Substitutions in a nanobody designed against a RelE/StbE family toxin

The target is a type II toxin-antitoxin system mRNA interferase toxin of the RelE/StbE family, from Cyanophyceae.

Target sequence: MSYEIGFKPSALKEIRKLDEFTRQGIISEIELLADNPRPDGCKKLKGESNLYRIRVLGNYRVVYEIQDRKLIVTVVKVGHRRDVYR

Starting nanobody, numbered sequentially rather than by an antibody scheme: QVQLVESGGGLVQAGGSLRLSCAASGSSIRNLPFGWYRQAPGKQRELVATIDSRDITEYADSVKGRFTISRDNAKNTVYLQMNSLKPEDTAVYYCRHFEIRGLRLPTYWGQGTQVTVSS

The two are predicted to dock like this:
Amino acid sequence: MSYEIGFKPSALKEIRKLDEFTRQGIISEIELLADNPRPDGCKKLKGESNLYRIRVLGNYRVVYEIQDRKLIVTVVKVGHRRDVYR
Amino acid sequence: QVQLVESGGGLVQAGGSLRLSCAASGSSIRNLPFGWYRQAPGKQRELVATIDSRDITEYADSVKGRFTISRDNAKNTVYLQMNSLKPEDTAVYYCRHFEIRGLRLPTYWGQGTQVTVSS
């Protein structure tokens, strides 16, 4: 089933700082999580409930939370790989 | 709600040109960012060109120098001029803008317009 995609306000601020091509590329990859929240190459982060990370556009990372019972994915953090805590 | 309809696709020989149109209705495209995407059968959708709110454009490496995104606010239309077409450009092409209201992302994609490049 399809998940609803949401964003924390801080993640939206990070996305707004990006150039348009990077922003749209990242958003289009985030949209794919609606159909498959655990794509190949995703990594579940240790110690936290149901946080995952995907790599997008090579050098960017998206951290998100999955709520399977509610069918919600919430994007928590977006940034360049050097700036994003794993 | 802004609704977007893609047109202008077709069959063209390699080396040829096409101009795709993305006609908007429901509100003005003035100062909105847009992107053109394409999806070949069995492949993931990919972003090929963007135009931001200040009309700054960016392109995927695979189309840089061959494709040009533009807008015409009077016609409420976004364009993709495609030159020097290659068989690898064969795909359904979609235009999109992303408008995040509140904290949610809409998930709608239109029908797109088919571009077929023969050798």
């Amino acid at each position: 089933m399809s998940y609803e995609i949401g964003f924390k306000p801080s993640a939206l601020k990070e996305i707004r700082k990006l150039d348009e091509f990077t922003r749209q590329g990242i958003i289009s990859e985030i949209e794919l999580l609606a159909d498959n929240p655990r794509p190949d190459g995703c990594k579940k982060l240790k110690g936290e409930s149901n946080l995952y990370r995907i790599r997008v556009l090579g050098n960017y990372r998206v951290v998100y939370e999955i709520q399977d019972r509610k069918l919600i994915v919430t994007v928590v953090k977006v940034g360049h790989r050097r700036d994003v805590y794993r | 709600q802004v609704q977007l309809v893609e047109s202008g696709g077709g069959l063209v020989q390699a080396g040829g040109s096409l101009r795709l149109s993305c006609a908007a209705s429901g509100s003005s495209i003035r100062n909105l960012p847009f992107g053109w995407y394409r999806q070949a059968p069995g492949k993931q959708r990919e972003l090929v060109a963007t135009i931001d709110s200040r009309d700054i454009t960016e392109y995927a490496d695979s189309v840089k120098g061959r494709f040009t995104i533009s807008r015409d606010n009077a016609k409420n239309t976004v364009y993709l001029q495609m030159n020097s077409l290659k068989p690898e450009d064969t795909a359904v092409y979609y235009c999109r803008h992303f408008e995040i209201r509140g904290l949610r992302l809409p998930t709608y994609w239109g029908q797109g317009t088919q571009v077929t490049v023969s050798s």

All structures and outcomes described here are computed, and none has been checked by experiment.

Candidate 1 introduces G102N/R104F into CDR3 of the starting nanobody, and the modelled interface improves. R104 forms a salt bridge with target E4, whereas F104 lies against target E4, I5 and G6, a strand where the glycine plausibly leaves room for a flat ring. G102 only grazes target L12, and N102 has no stable partner. The contacts point to F104, although neither substitution is tested alone. This candidate becomes the template, the best design so far and the basis for further substitutions.

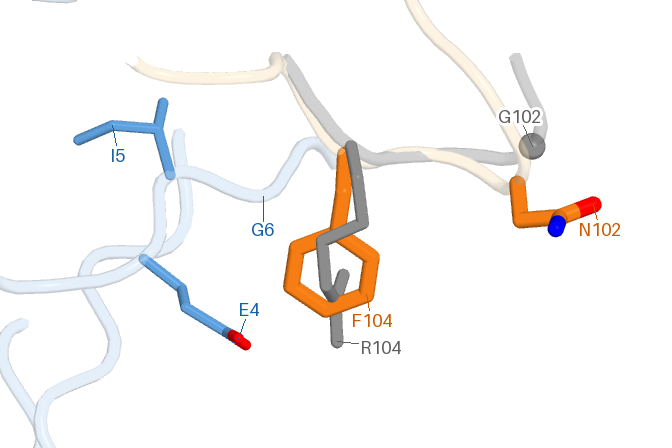
G102N/R104F near target E4, I5 and G6, with old side chains in gray, new ones in orange and target residues in blue. The close-ups each come from a single predicted structure, whose polar contacts are dashed; a bond that most other predictions lack is treated as absent in the text.

Candidate 2, P33V/R96Y, is predicted to be strongly deleterious and is discarded. In the template, P33 of CDR1 rests on target E20, and R96 of CDR3 pairs with target E31 on the same helix. Tyrosine cannot reproduce that salt bridge, a possible cause, but the variant cannot be placed reliably on the target.

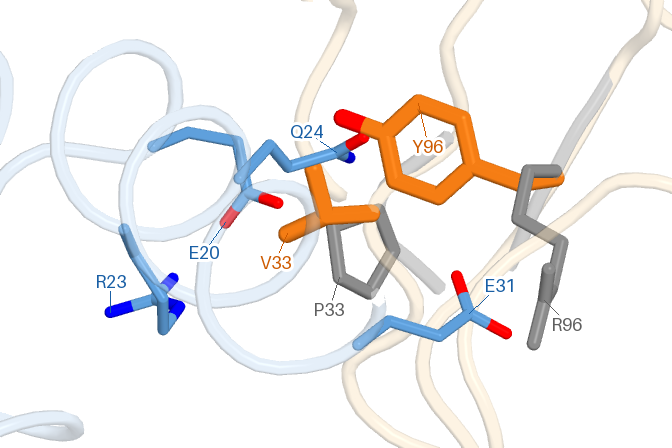
P33V/R96Y superposed on the template pose, with target E20, R23, Q24 and E31.

Candidate 3 carries I51G/D52S in CDR2, and predicted binding is much weaker. Binder D52 lies against target E20, which I51 scarcely reaches. No dependable complex emerges, perhaps because glycine loosens the base of CDR2 or serine covers less of the helix. Neither substitution is kept.

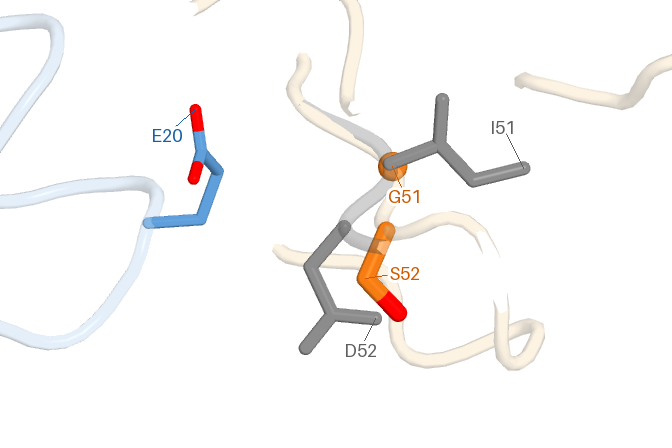
I51G/D52S superposed on the template pose, with target E20.

Candidate 4, D52S/F98Q, is computed to be highly unfavorable and is dropped. Besides shortening the side chain beside target E20, it replaces the CDR3 ring covering target Q24, I27 and S28 with a flexible amide, probably a poor partner for isoleucine. The binding mode is uncertain. D52S also occurs in candidate 3, but its own effect is not isolated.

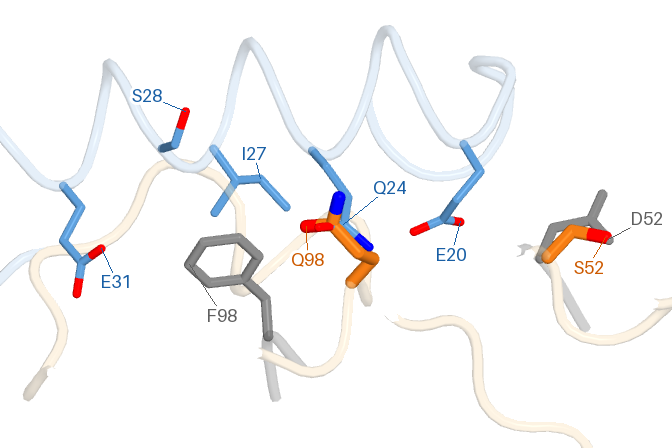
D52S/F98Q superposed on the template pose, with target E20, Q24, I27, S28 and E31.

In candidate 5, T50Q/Y59F in CDR2, predicted affinity decreases sharply. Binder T50 fits against target E20, F21 and Q24, while Y59 only brushes target F21. The longer glutamine may crowd the helix, though the model gives no trustworthy arrangement in which to check this. The template is retained.

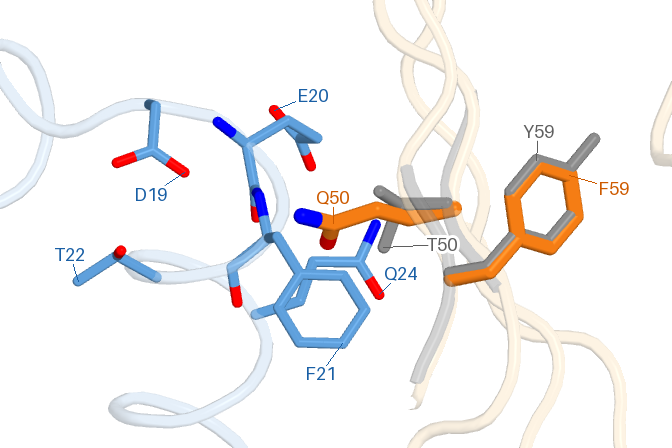
T50Q/Y59F superposed on the template pose, with target D19, E20, F21, T22 and Q24.

Candidate 6 places P33E/F34G in CDR1, and the modelled interface deteriorates severely. In the template, P33 contacts target E20 and the F34 backbone hydrogen-bonds to target Q24. Glutamate could repel target E20, and glycine could make this segment too mobile. The variant has no well-defined placement and is set aside.

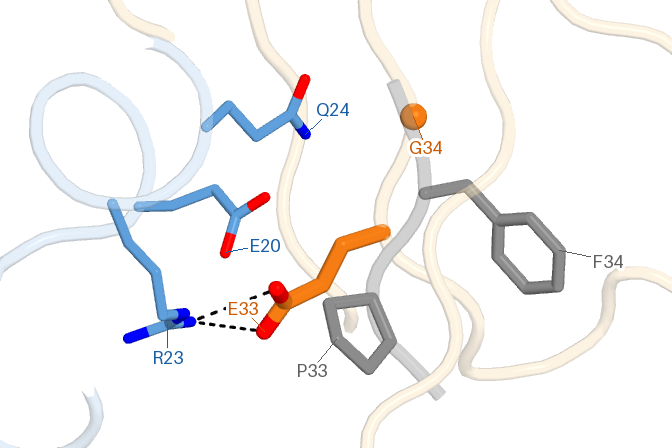
P33E/F34G with target E20, R23 and Q24.

Candidate 7 carries F104R/P106R in CDR3, and predicted binding is much stronger. R104 recovers its salt bridge with target E4 at the expense of the aromatic packing. P106 only skims target E31, and R106 has no persistent contact. Elsewhere, binder T107 gains a hydrogen bond to target E31 and binder E58 meets target D19, while the F34 backbone bond to target Q24 is lost. Removing proline may let the loop settle differently, and added positive charge may suit this acidic region, but the contributions cannot be separated. This candidate becomes the template.

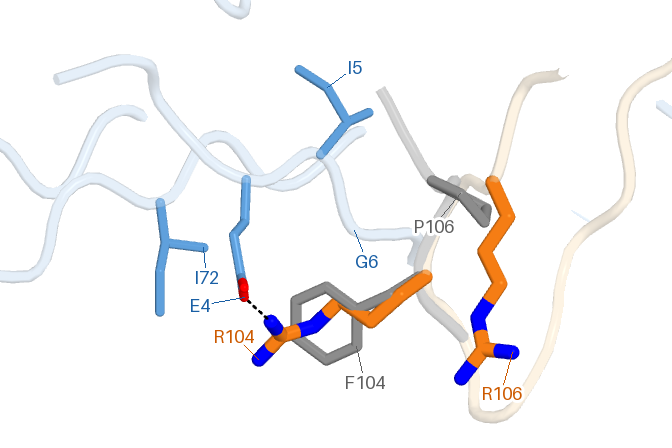
F104R/P106R with target E4, I5, G6 and I72.

Candidate 8, L103D/R104I in CDR3, is predicted to be neutral. Binder position 103 loses its packing against target P9 but keeps a main-chain hydrogen bond with target F7, and I104 exchanges the salt bridge to target E4 for simple packing. Neither the leucine nor the salt bridge appears essential, although opposing effects could cancel. The template is unchanged.

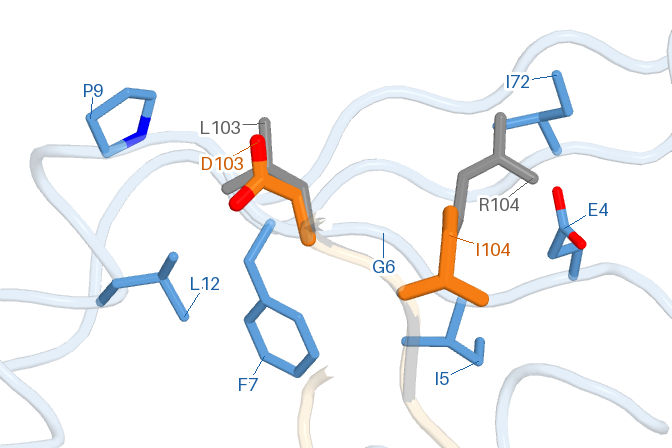
L103D/R104I with target E4, I5, G6, F7 and P9.

In candidate 9, R104F/T107S in CDR3, predicted affinity increases. F104 again trades the salt bridge for coverage of target E4, I5 and G6. S107 keeps the hydrogen bond to target E31 without the packing that threonine provides. R104F has now accompanied a gain alongside different partners, which suggests that the strand suits a phenyl ring and that the gain in candidate 7 owes more to P106R. Both substitutions enter the template.

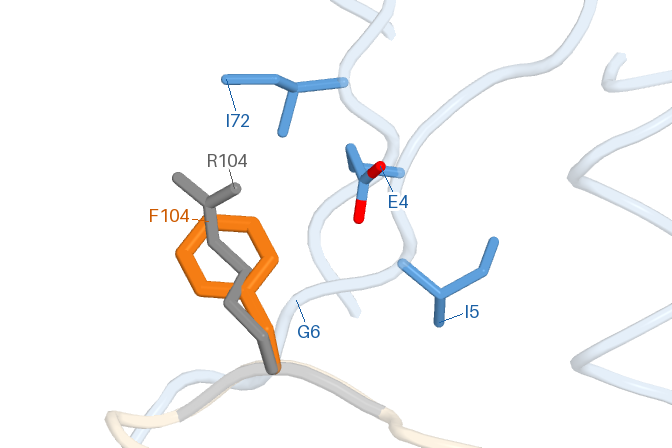
R104F with target E4, I5, G6 and I72.

Candidate 10, F34Q/Y59I, is computed to be unfavorable and is not adopted. Before and after substitution, CDR1 position 34 makes only marginal contact with target Q24, as does CDR2 position 59 with target F21. These contacts do not explain the result.

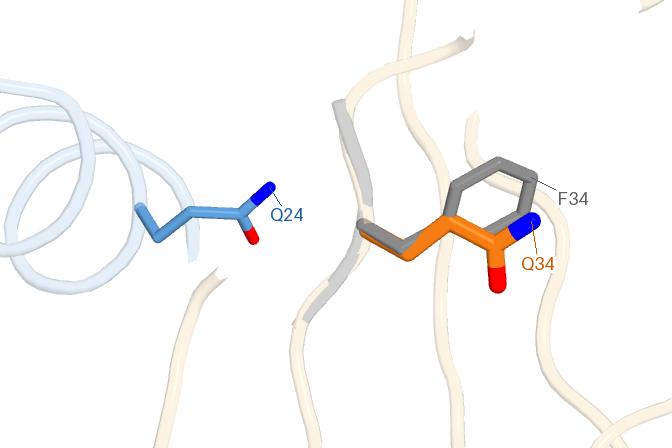
F34Q with target Q24.

Candidate 11 introduces I51Y/D52K into CDR2, and the modelled interface deteriorates greatly. Y51 reaches target F21, but K52 leaves target E20 for glancing contacts with target G25, E29 and L57. The nanobody shifts: the backbones of its R30 and N31 bond to target Q24 and R23, respectively, while framework Y37 loses its hydrogen bonds to target Q24. Lysine beside a glutamate might seem attractive, yet no such salt bridge forms. The template stands.

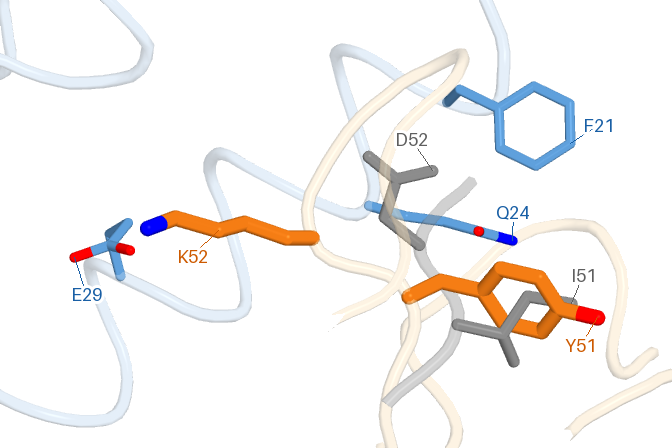
I51Y/D52K with target F21, Q24 and E29, the template binder superposed on the new pose.

Candidate 12, I100R/F104N in CDR3, is predicted to be highly deleterious and is rejected. Binder I100 sits against hydrophobic target F7 and L12, where a charge is probably costly to bury, and asparagine offers the target strand less surface than F104. The variant's position is too uncertain to assign new contacts.

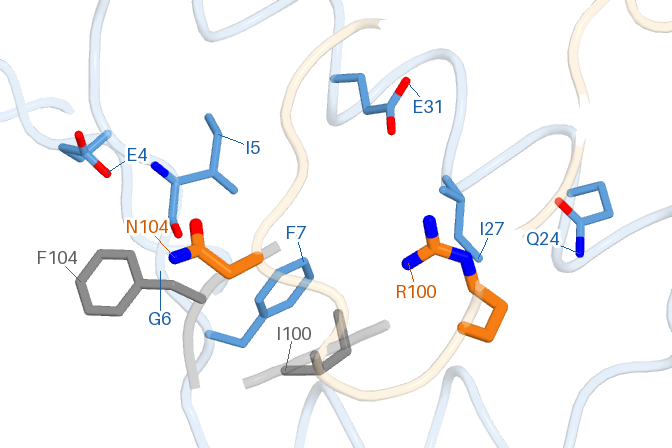
I100R/F104N with target E4, I5, G6, F7 and I27.

With F98A/L105N in CDR3, candidate 13 has far weaker predicted binding. F98 spans target R23, Q24 and I27, of which A98 retains only Q24. L105 pairs its backbone with target I5 and nestles among target I5, F7, I27 and E31, whereas N105 holds no lasting contact. Binder L103 and R106 find target I27 and D35, respectively, but CDR2 loses contacts near the start of the helix. Lost hydrophobic packing between strand and helix is the likely cause, and the candidate is discarded.

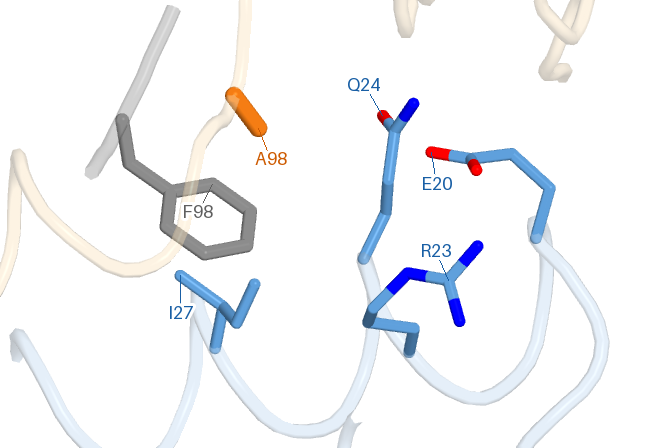
F98A with target E20, R23, Q24 and I27.

Candidate 14, R30S/L32K in CDR1, leaves predicted affinity essentially unchanged. Neither position engages the target consistently before or after substitution. A salt bridge appears between binder R106 and target E4 without evident net benefit, and the template is kept.

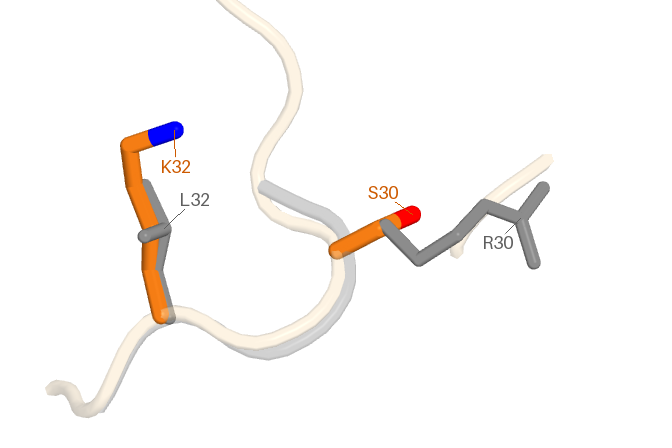
R30S/L32K, with no target residue close enough to be drawn.

Candidate 15, P33H/T50W, is computed to be very unfavorable. H33 hydrogen-bonds to target Q24 and W50 covers target F21, Q24 and G25, but both positions lose target E20. Binder Y37 also loses its bond to the target Q24 backbone and its contact with target S28, and binder E58 parts from target D19. The larger rings seem to disturb the seating of the helix, and neither is carried forward.

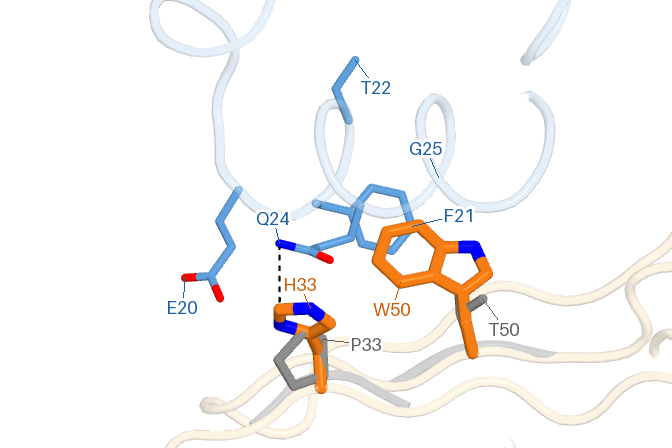
P33H/T50W with target E20, F21, Q24 and G25, the template binder superposed on the new pose.

In candidate 16, R96Q/F98T in CDR3, predicted affinity decreases steeply. R96 provides a hydrogen bond to target Q24 and a salt bridge to target E31, while the shorter, neutral Q96 hardly reaches either. T98 keeps only target I27. Binder P33 and T50 also lose target E20, and L105 loses target F7, suggesting that the original pair helps position the wider interface. The template is retained.

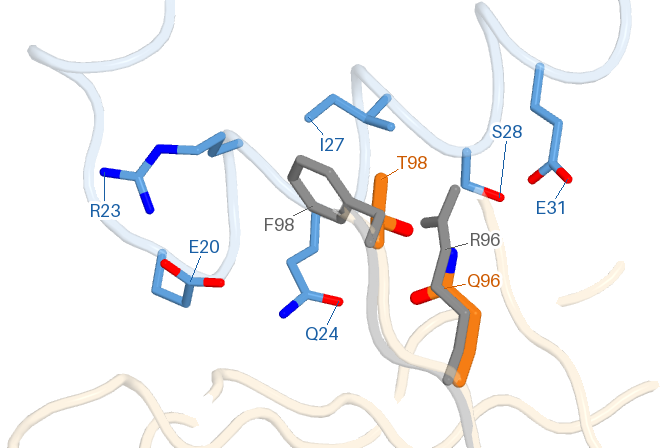
R96Q/F98T with target R23, Q24, I27, S28 and E31.

Candidate 17 carries F104Y/L105V in CDR3, and the modelled interface deteriorates sharply. Y104 keeps target I5 and G6 but not E4. V105 touches only target F7 and lacks the main-chain bond to target I5. Contacts from binder I100 to target F7 and from framework W109 to target E31 also disappear. Valine may be too short to span strand and helix, although the tyrosine hydroxyl could contribute. Both substitutions are dropped.

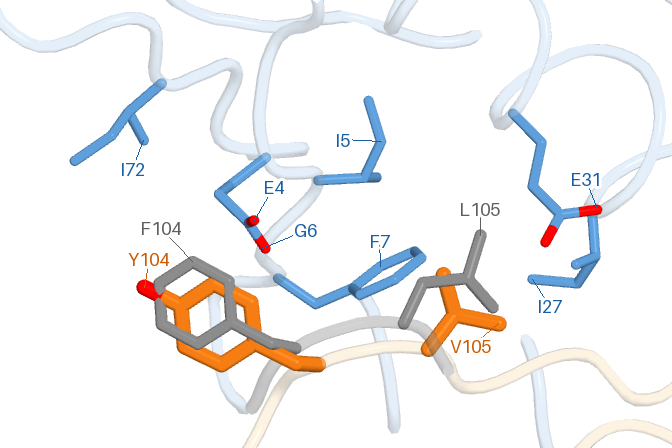
F104Y/L105V with target E4, I5, G6, F7, I27 and E31.

Candidate 18, E58L/S107V, is predicted to be deleterious and is not kept. In CDR2, L58 still contacts target D19 and F21 and removes a like-charge pairing with the former, but forfeits a hydrogen bond to the target F21 backbone. In CDR3, V107 touches target E31 without bonding to it. These polar losses apparently outweigh the relief of repulsion and new hydrogen bonds from binder Y37 and R96 to target S28.

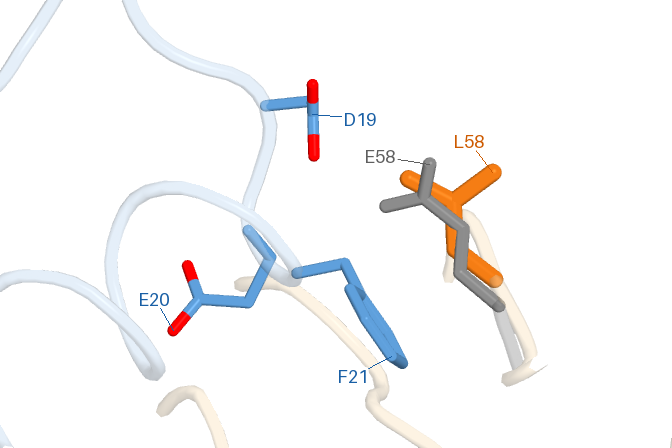
E58L with target D19, E20 and F21.

The best design overall is candidate 9, which differs from the start by G102N/R104F/P106R/T107S. Its predicted binding is much stronger, and its interface is modelled with confidence.

Final sequence: QVQLVESGGGLVQAGGSLRLSCAASGSSIRNLPFGWYRQAPGKQRELVATIDSRDITEYADSVKGRFTISRDNAKNTVYLQMNSLKPEDTAVYYCRHFEIRNLFLRSYWGQGTQVTVSS

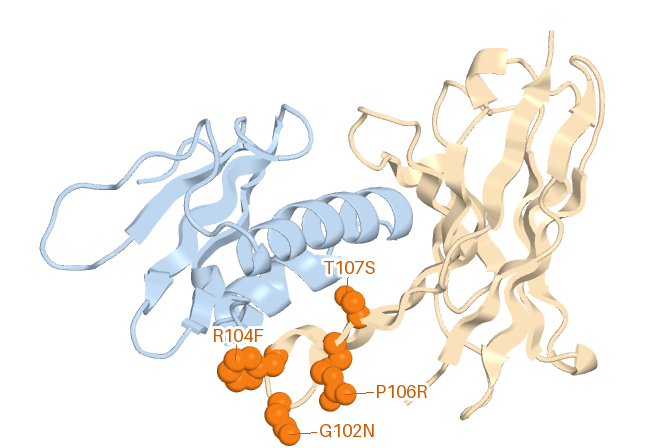
The final complex, with the target in pale blue, the binder in pale orange and side chains that differ from the start as orange spheres.

The predictions favor a binder that holds both the target strand from E4 to F7 and the target helix from E20 to E31. On the strand side, they favor phenylalanine at binder position 104, hydrophobic I100 against target F7 and L12, and main-chain pairing through positions 103 and 105, with L105 reaching across to the helix. Along the helix, they favor aromatic F98, compact P33 and T50, D52 beside target E20, and framework L47 against target F21 and Q24. Polar groups complete the fit: binder Y37 and R96 bond to target Q24, E58 bonds to the target F21 backbone, and R96, W109 and a hydroxyl at 107 engage target E31. Arginine appears preferable to proline at 106, while positions 30 and 32 and the side chain at 103 tolerate the changes tried.

Because substitutions come in pairs, these individual preferences remain inferences. The predictions argue against shrinking or adding polarity to binder positions 98, 100 and 105, enlarging 33 and 50 to 52, introducing glycine at 34 or 51, removing the charge at 96, and replacing the hydrogen-bonding groups at 58 and 107 with hydrocarbon.